# Reviewing a nanobody interface with CheW

The target is CheW from Spirochaetota, a coupling protein of bacterial chemotaxis, and the binder is a 119-residue nanobody. All structures and binding effects described here come from a prediction model, and none has been measured in a laboratory.

Target sequence: MGHNNQYLTFRLEDEQYAVSVYSVREVLEYAPITRLPQTAAYLKGVINLRGVGIPVIDLRTKFGMPEVPVTKDTSIIVLDITGREGLLIIGALADSVQEVIELEARDIEPAPRFGNNLAVEYIQGIGKKDGKFIIILNMDKILSTDDVIDISHLDTQGTQIPISESTT

Starting nanobody: EVQLVESGGGVVQPGGSLRLSCAASGSSFTILWAAWYRQAPGKQRELVALINFNGGTESADSVKGRFTISRVNAKDTVYLQMNSLRPEDTALYYCYMEVLRAGKLEKYWGQGTLVTVSS

Computed backbone of the complex, before any changes:
């Protein structure tokens, strides 16, 4: 059956990142995002995916990187996030999407640590391919518990967004 | 470049079944997600079913419980099993794929295969 050794690679700035293919629903070309008032800076807004509102986060902002202009390569990676409170579907902005690769365990170095704790909770490991490092993300940990609660209250998966036309 | 070839359309009686196939061919690509669309005469093209990268599926309400989309990645082929066919399912059925090829997201449509449901 499917093995969790396949990764979708993408770029933020000059660095390569990867997520497990198992977490990826689809990859979209960039589309204008409907902004939501009074939300965290990394939460860019909502897109309409076949009638369902999908919250979109900016990984650059989440990682403390400068924002950049949208380009023809800008993509939205639609992801399944599994947390304590169930499945959450989000979009993540990437500068570009690269390829699907296989990485064996021997090709993955452990995530960096500070003392006994991970330096960055959401880094699963550091992969190597063609002499370059690839930062492997655990998307289930990219959002803090508070972030998941805030996004879950928007409840865009299969539920109508409060921006409906019935604004009486 | 990637080429999509549909097959399996034809004429069938109401209540019958058909299985559509869409085979992708080309060099060095990965199918990210795929879908079947249909267009009846005088109507807009509508989504019938899709299958995501991780194998999740979605179907239009009008076909839920009757149509099943599936994929076999080793063959780069997507299928639509159509059961309990009705006259309103008569349409030209199109395969659609989004693929990752040479670092780019590319979109491909098939030429379509005709399904006719009549007695």

Residues are numbered sequentially along each chain, not by an antibody scheme.

The starting design sits across the CheW strands spanning Arg25 to Glu29 and Val97 to Val100. From CDR1, Thr30 rests on the target's Val100, Leu32 meets Val27, and Trp33 hydrogen-bonds to Glu26. In CDR2, Asn52 lies against the target's Arg25, while Phe53 covers Val21, Val24 and Val100. The backbones of Phe53 and Asn54 pair with those of CheW's Arg25 and Val24, and Asn54 also bonds to Asp80. The binder's Leu50 and Glu58 engage the target's Arg50.

From CDR3, Leu100 lies along CheW's Val97, Gln98 and Glu99, Leu105 contacts Val27 and Glu29, and Lys107 forms a salt bridge with Glu29. Each variant makes one edit to the running best, initially this design, and is compared with it.

## N52Q

With glutamine replacing Asn52 in CDR2, the nanobody is predicted to bind better. Asparagine only leans against the target's Arg25, whereas glutamine keeps that contact and hydrogen-bonds to both Arg25 and Glu26. An amide can donate and accept hydrogen bonds, which suits neighbours of opposite charge, and the extra methylene probably brings it within reach. N52Q is carried forward.

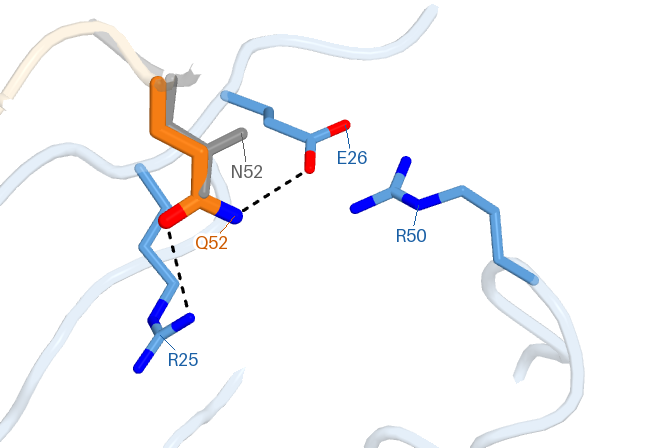
N52Q beside CheW's Arg25, Glu26 and Arg50, with the old side chain in gray, the new one in orange and target residues in blue. Only one of the repeated predictions is pictured each time, with dashes for its possible hydrogen bonds; a bond that most other predictions lack is treated as absent in the text.

## G103L

Placing leucine at Gly103 in CDR3 makes predicted binding much weaker. Glycine only grazes the target's Val97 and Gln98. Leucine settles against Gln98, and the binder's Lys107 gains contact with Glu29, so the contacts do not explain the loss. The loop may need a backbone shape that glycine adopts more easily. Gly103 stays.

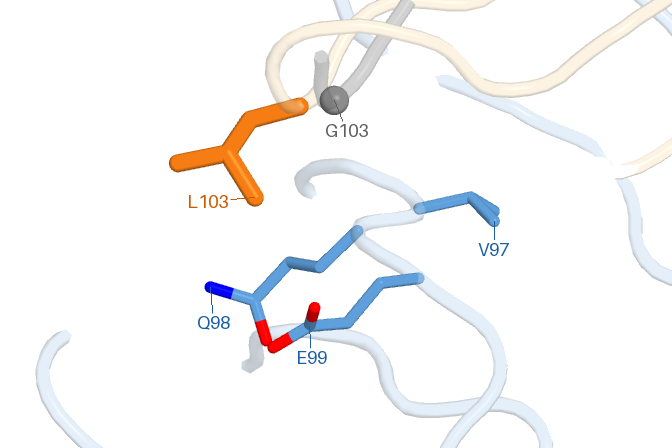
G103L with the target's Val97, Gln98 and Glu99.

## Q52R

Changing Gln52 to arginine is predicted to destabilize the complex. Arginine trades glutamine's hydrogen bonds for a salt bridge with the target's Glu26, but brings its positive charge close to Arg25 and Arg50. The binder's Phe53 and Asn54 also lose their backbone pairing with CheW, and Phe53 leaves Val24. Repulsion and a displaced CDR2 plausibly cost more than the salt bridge returns, and glutamine is retained.

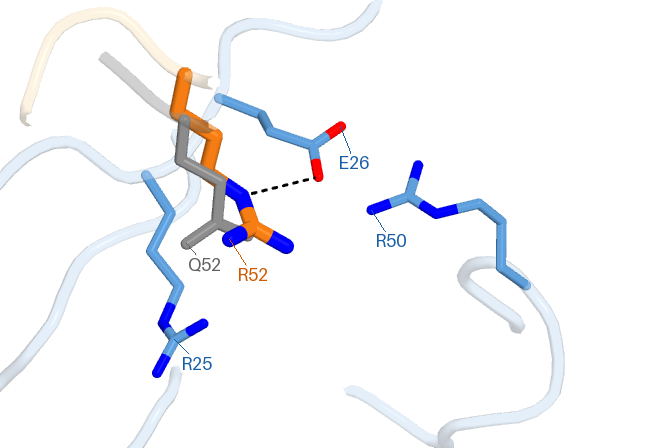
Q52R among the target's Arg25, Glu26 and Arg50.

## L105N

The variant with asparagine at Leu105 in CDR3 is predicted to bind worse. In the running best, leucine lies across the target's Val27, Leu28 and Glu29. Asparagine gives up that coverage for a hydrogen bond to the Val27 backbone. This stretch of strand appears to reward a fitted nonpolar side chain more than a polar bond, so Leu105 remains.

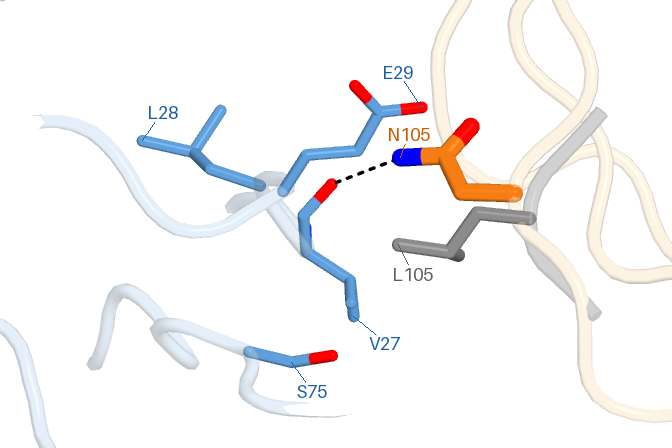
L105N near the target's Val27, Leu28, Glu29 and Ser75.

## T30I

Predicted binding is weaker when isoleucine replaces Thr30 in CDR1. Both side chains rest on the target's Val100, so the more hydrophobic one finds no new partner. CDR2 contacts shift as well: Asn54 exchanges a bond to the Tyr22 backbone for one to the Val24 backbone and meets Arg25, while Gln52 moves against Glu26. These changes give no clear cause for the decline. Threonine is kept.

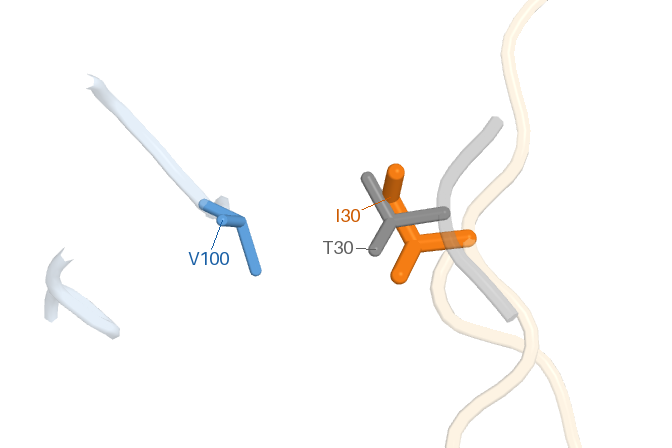
T30I next to the target's Val100.

## Q52P

Proline in place of Gln52 is predicted to weaken binding. It still touches the target's Arg25, but its ring cannot make glutamine's hydrogen bonds to Arg25 and Glu26. Losing them is a likely cause, and proline may also constrain the backbone just before the residues that pair with CheW. The running best is unchanged.

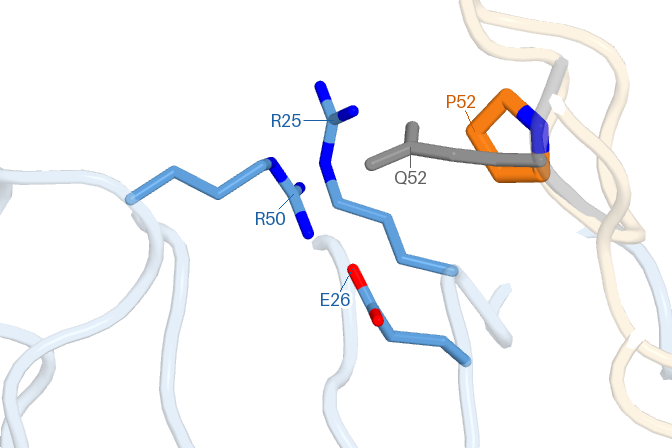
Q52P with the target's Arg25, Glu26 and Arg50.

## N54W

Swapping Asn54 in CDR2 for tryptophan is predicted to destabilize the complex severely. In the running best, asparagine nestles against the target's Tyr22 and Val24, hydrogen-bonds to Asp80 and the Tyr22 backbone, and pairs its own backbone with Val24. The model cannot place the variant reliably, so its contacts are unknown. A bulky indole probably cannot fit this small polar site or reproduce its bonds. The edit is dropped.

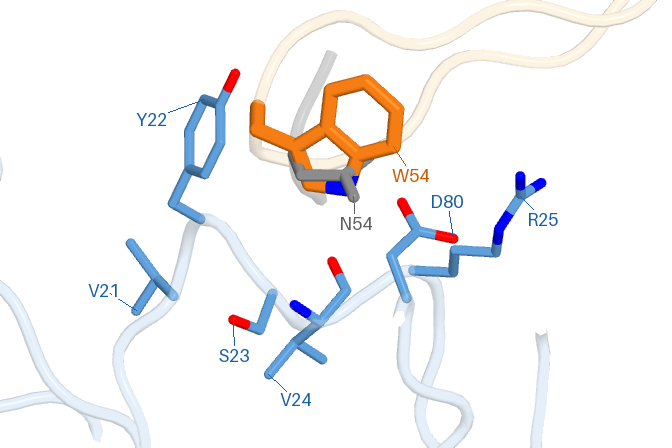
N54W laid onto the earlier design's pose, with the target's Val21 through Arg25 and Asp80.

## N54D

With aspartate at position 54 instead, predicted binding is much weaker. Again no dependable binding arrangement emerges. Aspartate is nearly the size of asparagine, but it lacks the amide's hydrogen-bond donor and would put a negative charge near the target's Asp80. Together with the tryptophan result, this suggests that the site needs both compactness and a neutral donor. Asn54 stays.

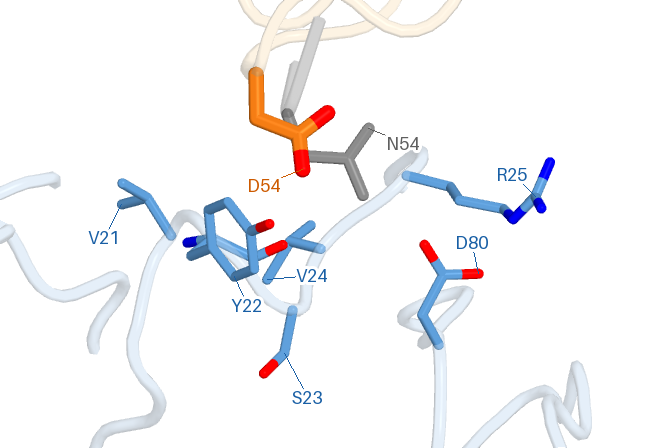
N54D laid onto the earlier design's pose, with the target's Val21 through Arg25 and Asp80.

## L105Y

Tyrosine at Leu105 gives a nanobody that is predicted to bind far worse. Leucine's contacts with the target's Val27, Leu28 and Glu29 give way to a complex too uncertain to interpret. The long, rigid ring may not fit where leucine does. Since the smaller, polar asparagine also fares worse, a medium-sized aliphatic side chain seems the better match, and leucine is retained.

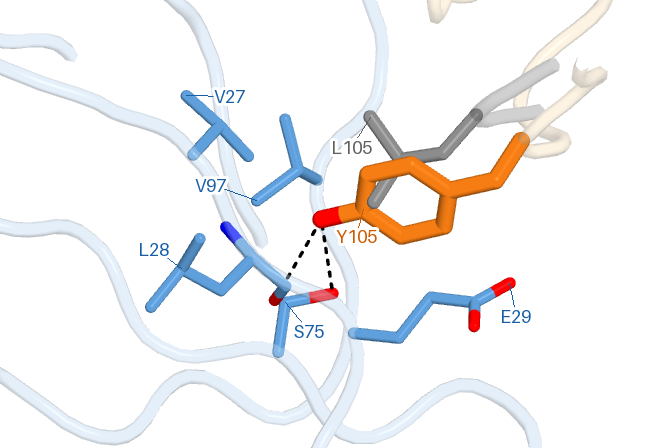
L105Y with the target's Val27, Leu28, Glu29, Ser75 and Val97.

## L100M

Replacing Leu100 in CDR3 with methionine sharply weakens predicted binding. Leucine lies along the target's Val97, Gln98 and Glu99, while the methionine variant has no trustworthy placement. The edit preserves hydrophobicity, so leucine's branched shape may be what matters, although the contacts cannot establish why the effect is so large. Leu100 remains.

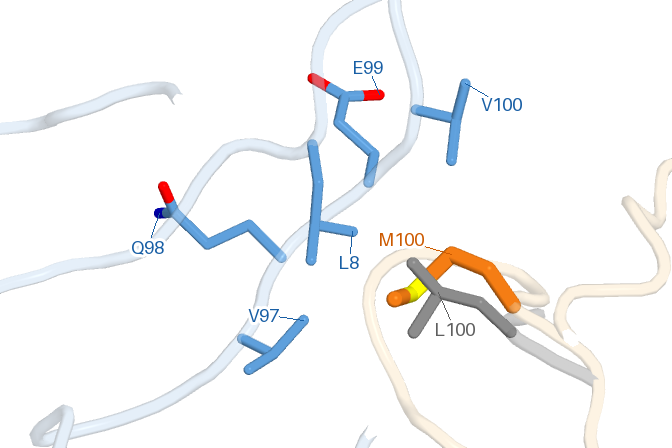
L100M beside the target's Leu8 and Val97 through Val100.

## E98V

Valine in place of Glu98 in CDR3 is predicted to destabilize the complex. Both residues make only marginal contact with the target's Val27. Elsewhere, the binder's Gln52 loses its hydrogen bond to Arg25, its Glu58 comes near the like-charged Glu26, and its Asn54 gains a bond to the Val24 backbone. Valine appears to add nothing locally to offset the less favorable shifts, and it is not carried forward.

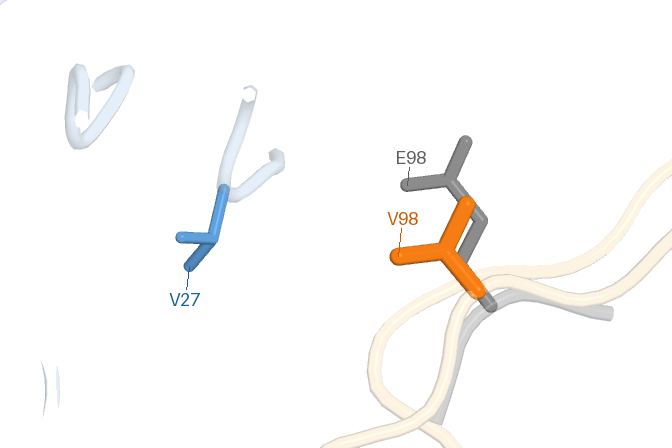
E98V near the target's Val27.

## E98G

When Glu98 becomes glycine, the nanobody is predicted to bind much worse. The model finds no convincing way to seat it on CheW. Glutamate's faint contact with the target's Val27 hardly accounts for this; removing the side chain may instead loosen the base of CDR3. As with valine, simply removing the negative charge does not help, and the running best stands.

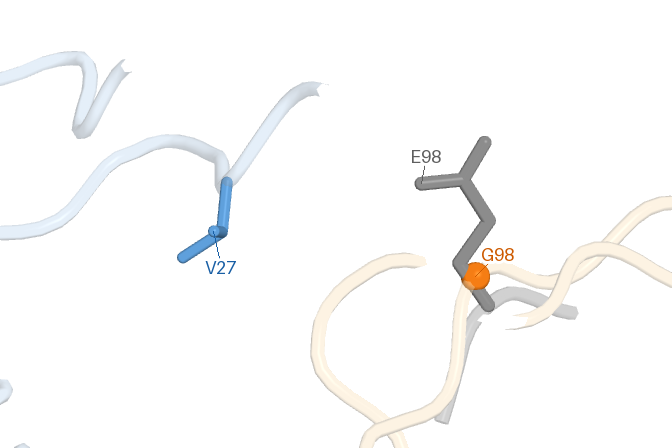
E98G near the target's Val27.

## Q52D

Predicted binding is far weaker with aspartate replacing Gln52. Glutamine bonds to the target's Arg25 and Glu26, but the variant yields no reliable complex for comparison. Although a carboxylate might attract Arg25, aspartate is shorter, cannot donate a side-chain hydrogen bond and would sit near Glu26. Neither charge tried here seems to suit this mixed patch, so Gln52 is kept.

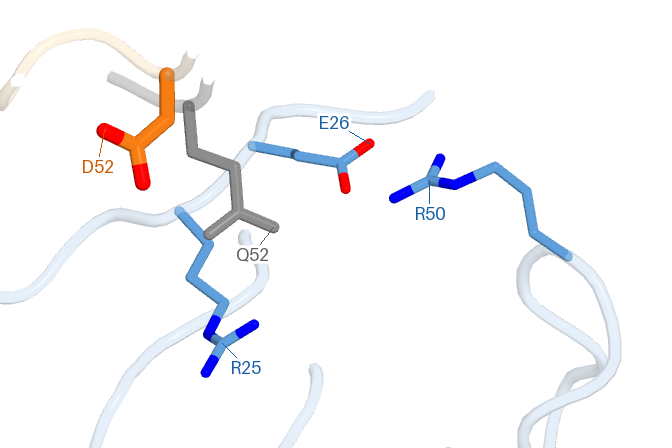
Q52D with the target's Arg25, Glu26 and Arg50.

## E98R

Changing Glu98 to arginine is predicted to stabilize the complex substantially. Where glutamate only skims the target's Val27, arginine reaches Glu26 and forms a salt bridge. The binder's Asn54 gains a bond to the Val24 backbone and Gln52 loses its bond to Arg25, but both shifts also occur with valine. The salt bridge is therefore the likeliest source of the gain, supplying a partnership that neither valine nor glycine can offer. E98R joins N52Q in the running best.

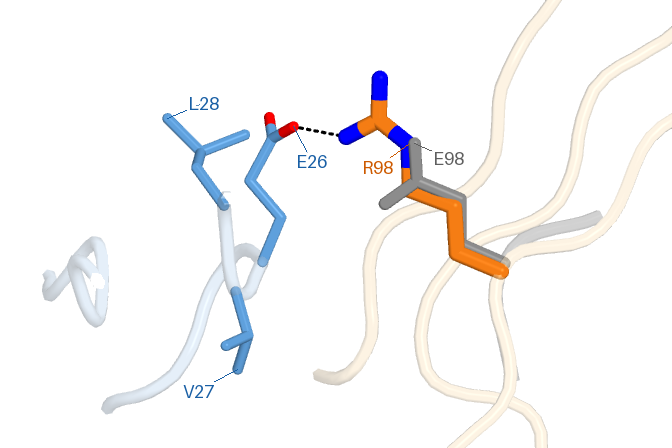
E98R beside the target's Glu26, Val27 and Leu28.

## Q52R with Arg98 present

On this new background, replacing Gln52 with arginine is predicted to make binding worse. Glutamine now simply rests against the target's Arg25. Arginine does too, but adds a like charge and makes no bridge to Glu26. As before, the binder's Phe53 and Asn54 lose their backbone pairing, and Phe53 leaves Val24.

New contacts appear between the binder's Phe53 and the target's Gln6, between Tyr96 and Thr168, and in a salt bridge from Glu58 to Arg25. They apparently do not compensate, which supports the importance of the backbone pairing. Gln52 stays.

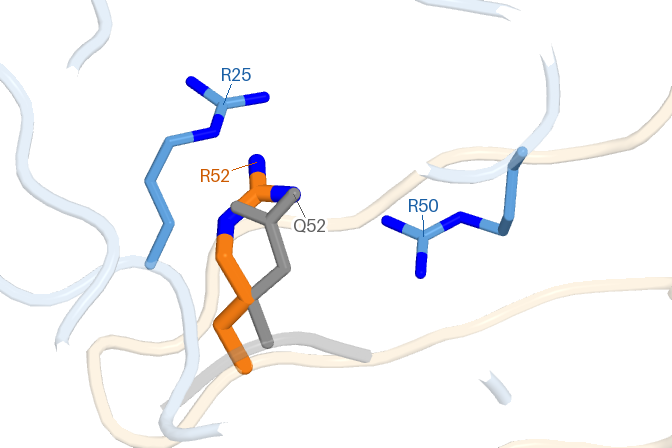
Q52R with the target's Arg25 and Arg50.

## F53K

Lysine at Phe53 in CDR2 is predicted to weaken binding greatly. Phenylalanine covers the target's Val21, Val24 and Val100 while its backbone bonds to Arg25. The variant's position on CheW is unresolved, but lysine would bring a positive charge into a nonpolar patch beside an arginine, a probable mismatch. The edit is set aside.

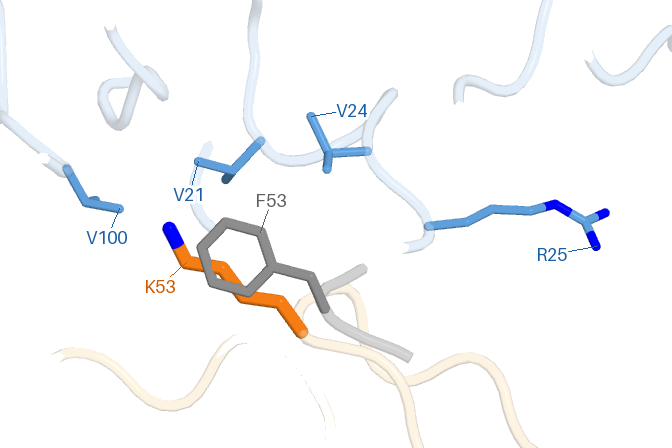
F53K laid onto the earlier design's pose, with the target's Val21, Val24, Arg25 and Val100.

## F53L

With leucine replacing Phe53, predicted binding is stronger. Leucine keeps the contacts with the target's Val21 and Val24 and the backbone bond to Arg25, though it no longer reaches Val100. The binder's Asn54 loses its bond to the Tyr22 backbone, while Tyr37, Tyr96 and Trp109 gather against CheW's Thr168.

Unlike lysine, leucine preserves the site's nonpolar character, and its smaller size may let the nanobody settle more comfortably. Thr168 ends the target chain and may be mobile, so those distant contacts are an uncertain explanation. F53L is carried forward.

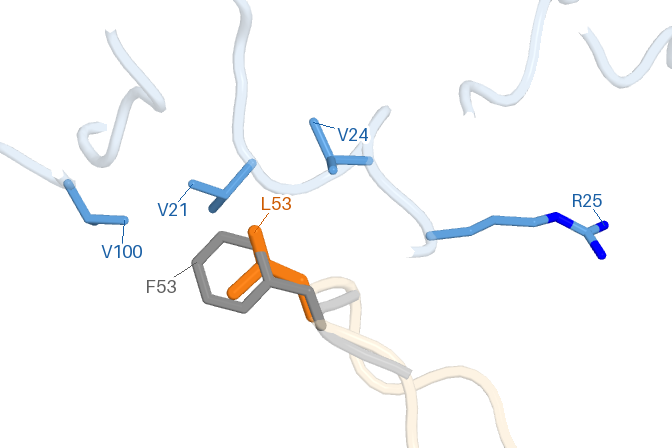
F53L with the target's Val21, Val24, Arg25 and Val100.

## The resulting design

The overall best combines N52Q, F53L and E98R. It is predicted to bind far better than the starting nanobody, and its interface is modelled with confidence.

Final sequence: EVQLVESGGGVVQPGGSLRLSCAASGSSFTILWAAWYRQAPGKQRELVALIQLNGGTESADSVKGRFTISRVNAKDTVYLQMNSLRPEDTALYYCYMRVLRAGKLEKYWGQGTLVTVSS

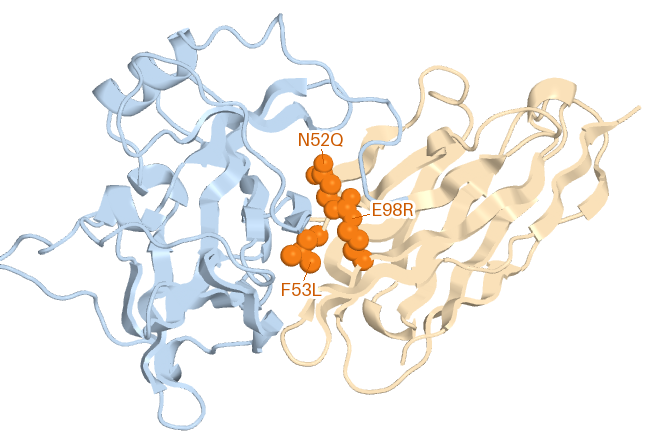
The whole final complex, with CheW in pale blue, the nanobody in pale orange and side chains that differ from the start as orange spheres.

## What CheW wants from a binder

The predictions favor a CDR2 whose backbone at positions 53 and 54 pairs with CheW's Arg25 and Val24. Its preferred side chains are a neutral amide at 52, with glutamine ahead of asparagine; a hydrophobic residue at 53 against Val21 and Val24, with leucine ahead of phenylalanine; and asparagine at 54, bonding to Asp80.

In CDR3, they favor arginine at 98 to reach the target's Glu26, even though the final model puts it near CheW's Arg50. Leucines at 100 and 105 cover the target's strands, and glycine is preferred to leucine at 103. The binder's Trp33 also bonds to Glu26, and its Glu58, Lys104 and Lys107 form salt bridges with Arg50, Asp73 and Glu29, respectively, though no variant tests these residues.

The predictions argue against arginine, aspartate or proline at 52, lysine at 53, tryptophan or aspartate at 54, and valine or glycine at 98. Isoleucine at 30, methionine at 100, and asparagine or tyrosine at 105 also fare worse. Extra bulk or an added contact is not enough on this surface: the favored edits match the local shape and charge while leaving the CDR2 backbone pairing intact.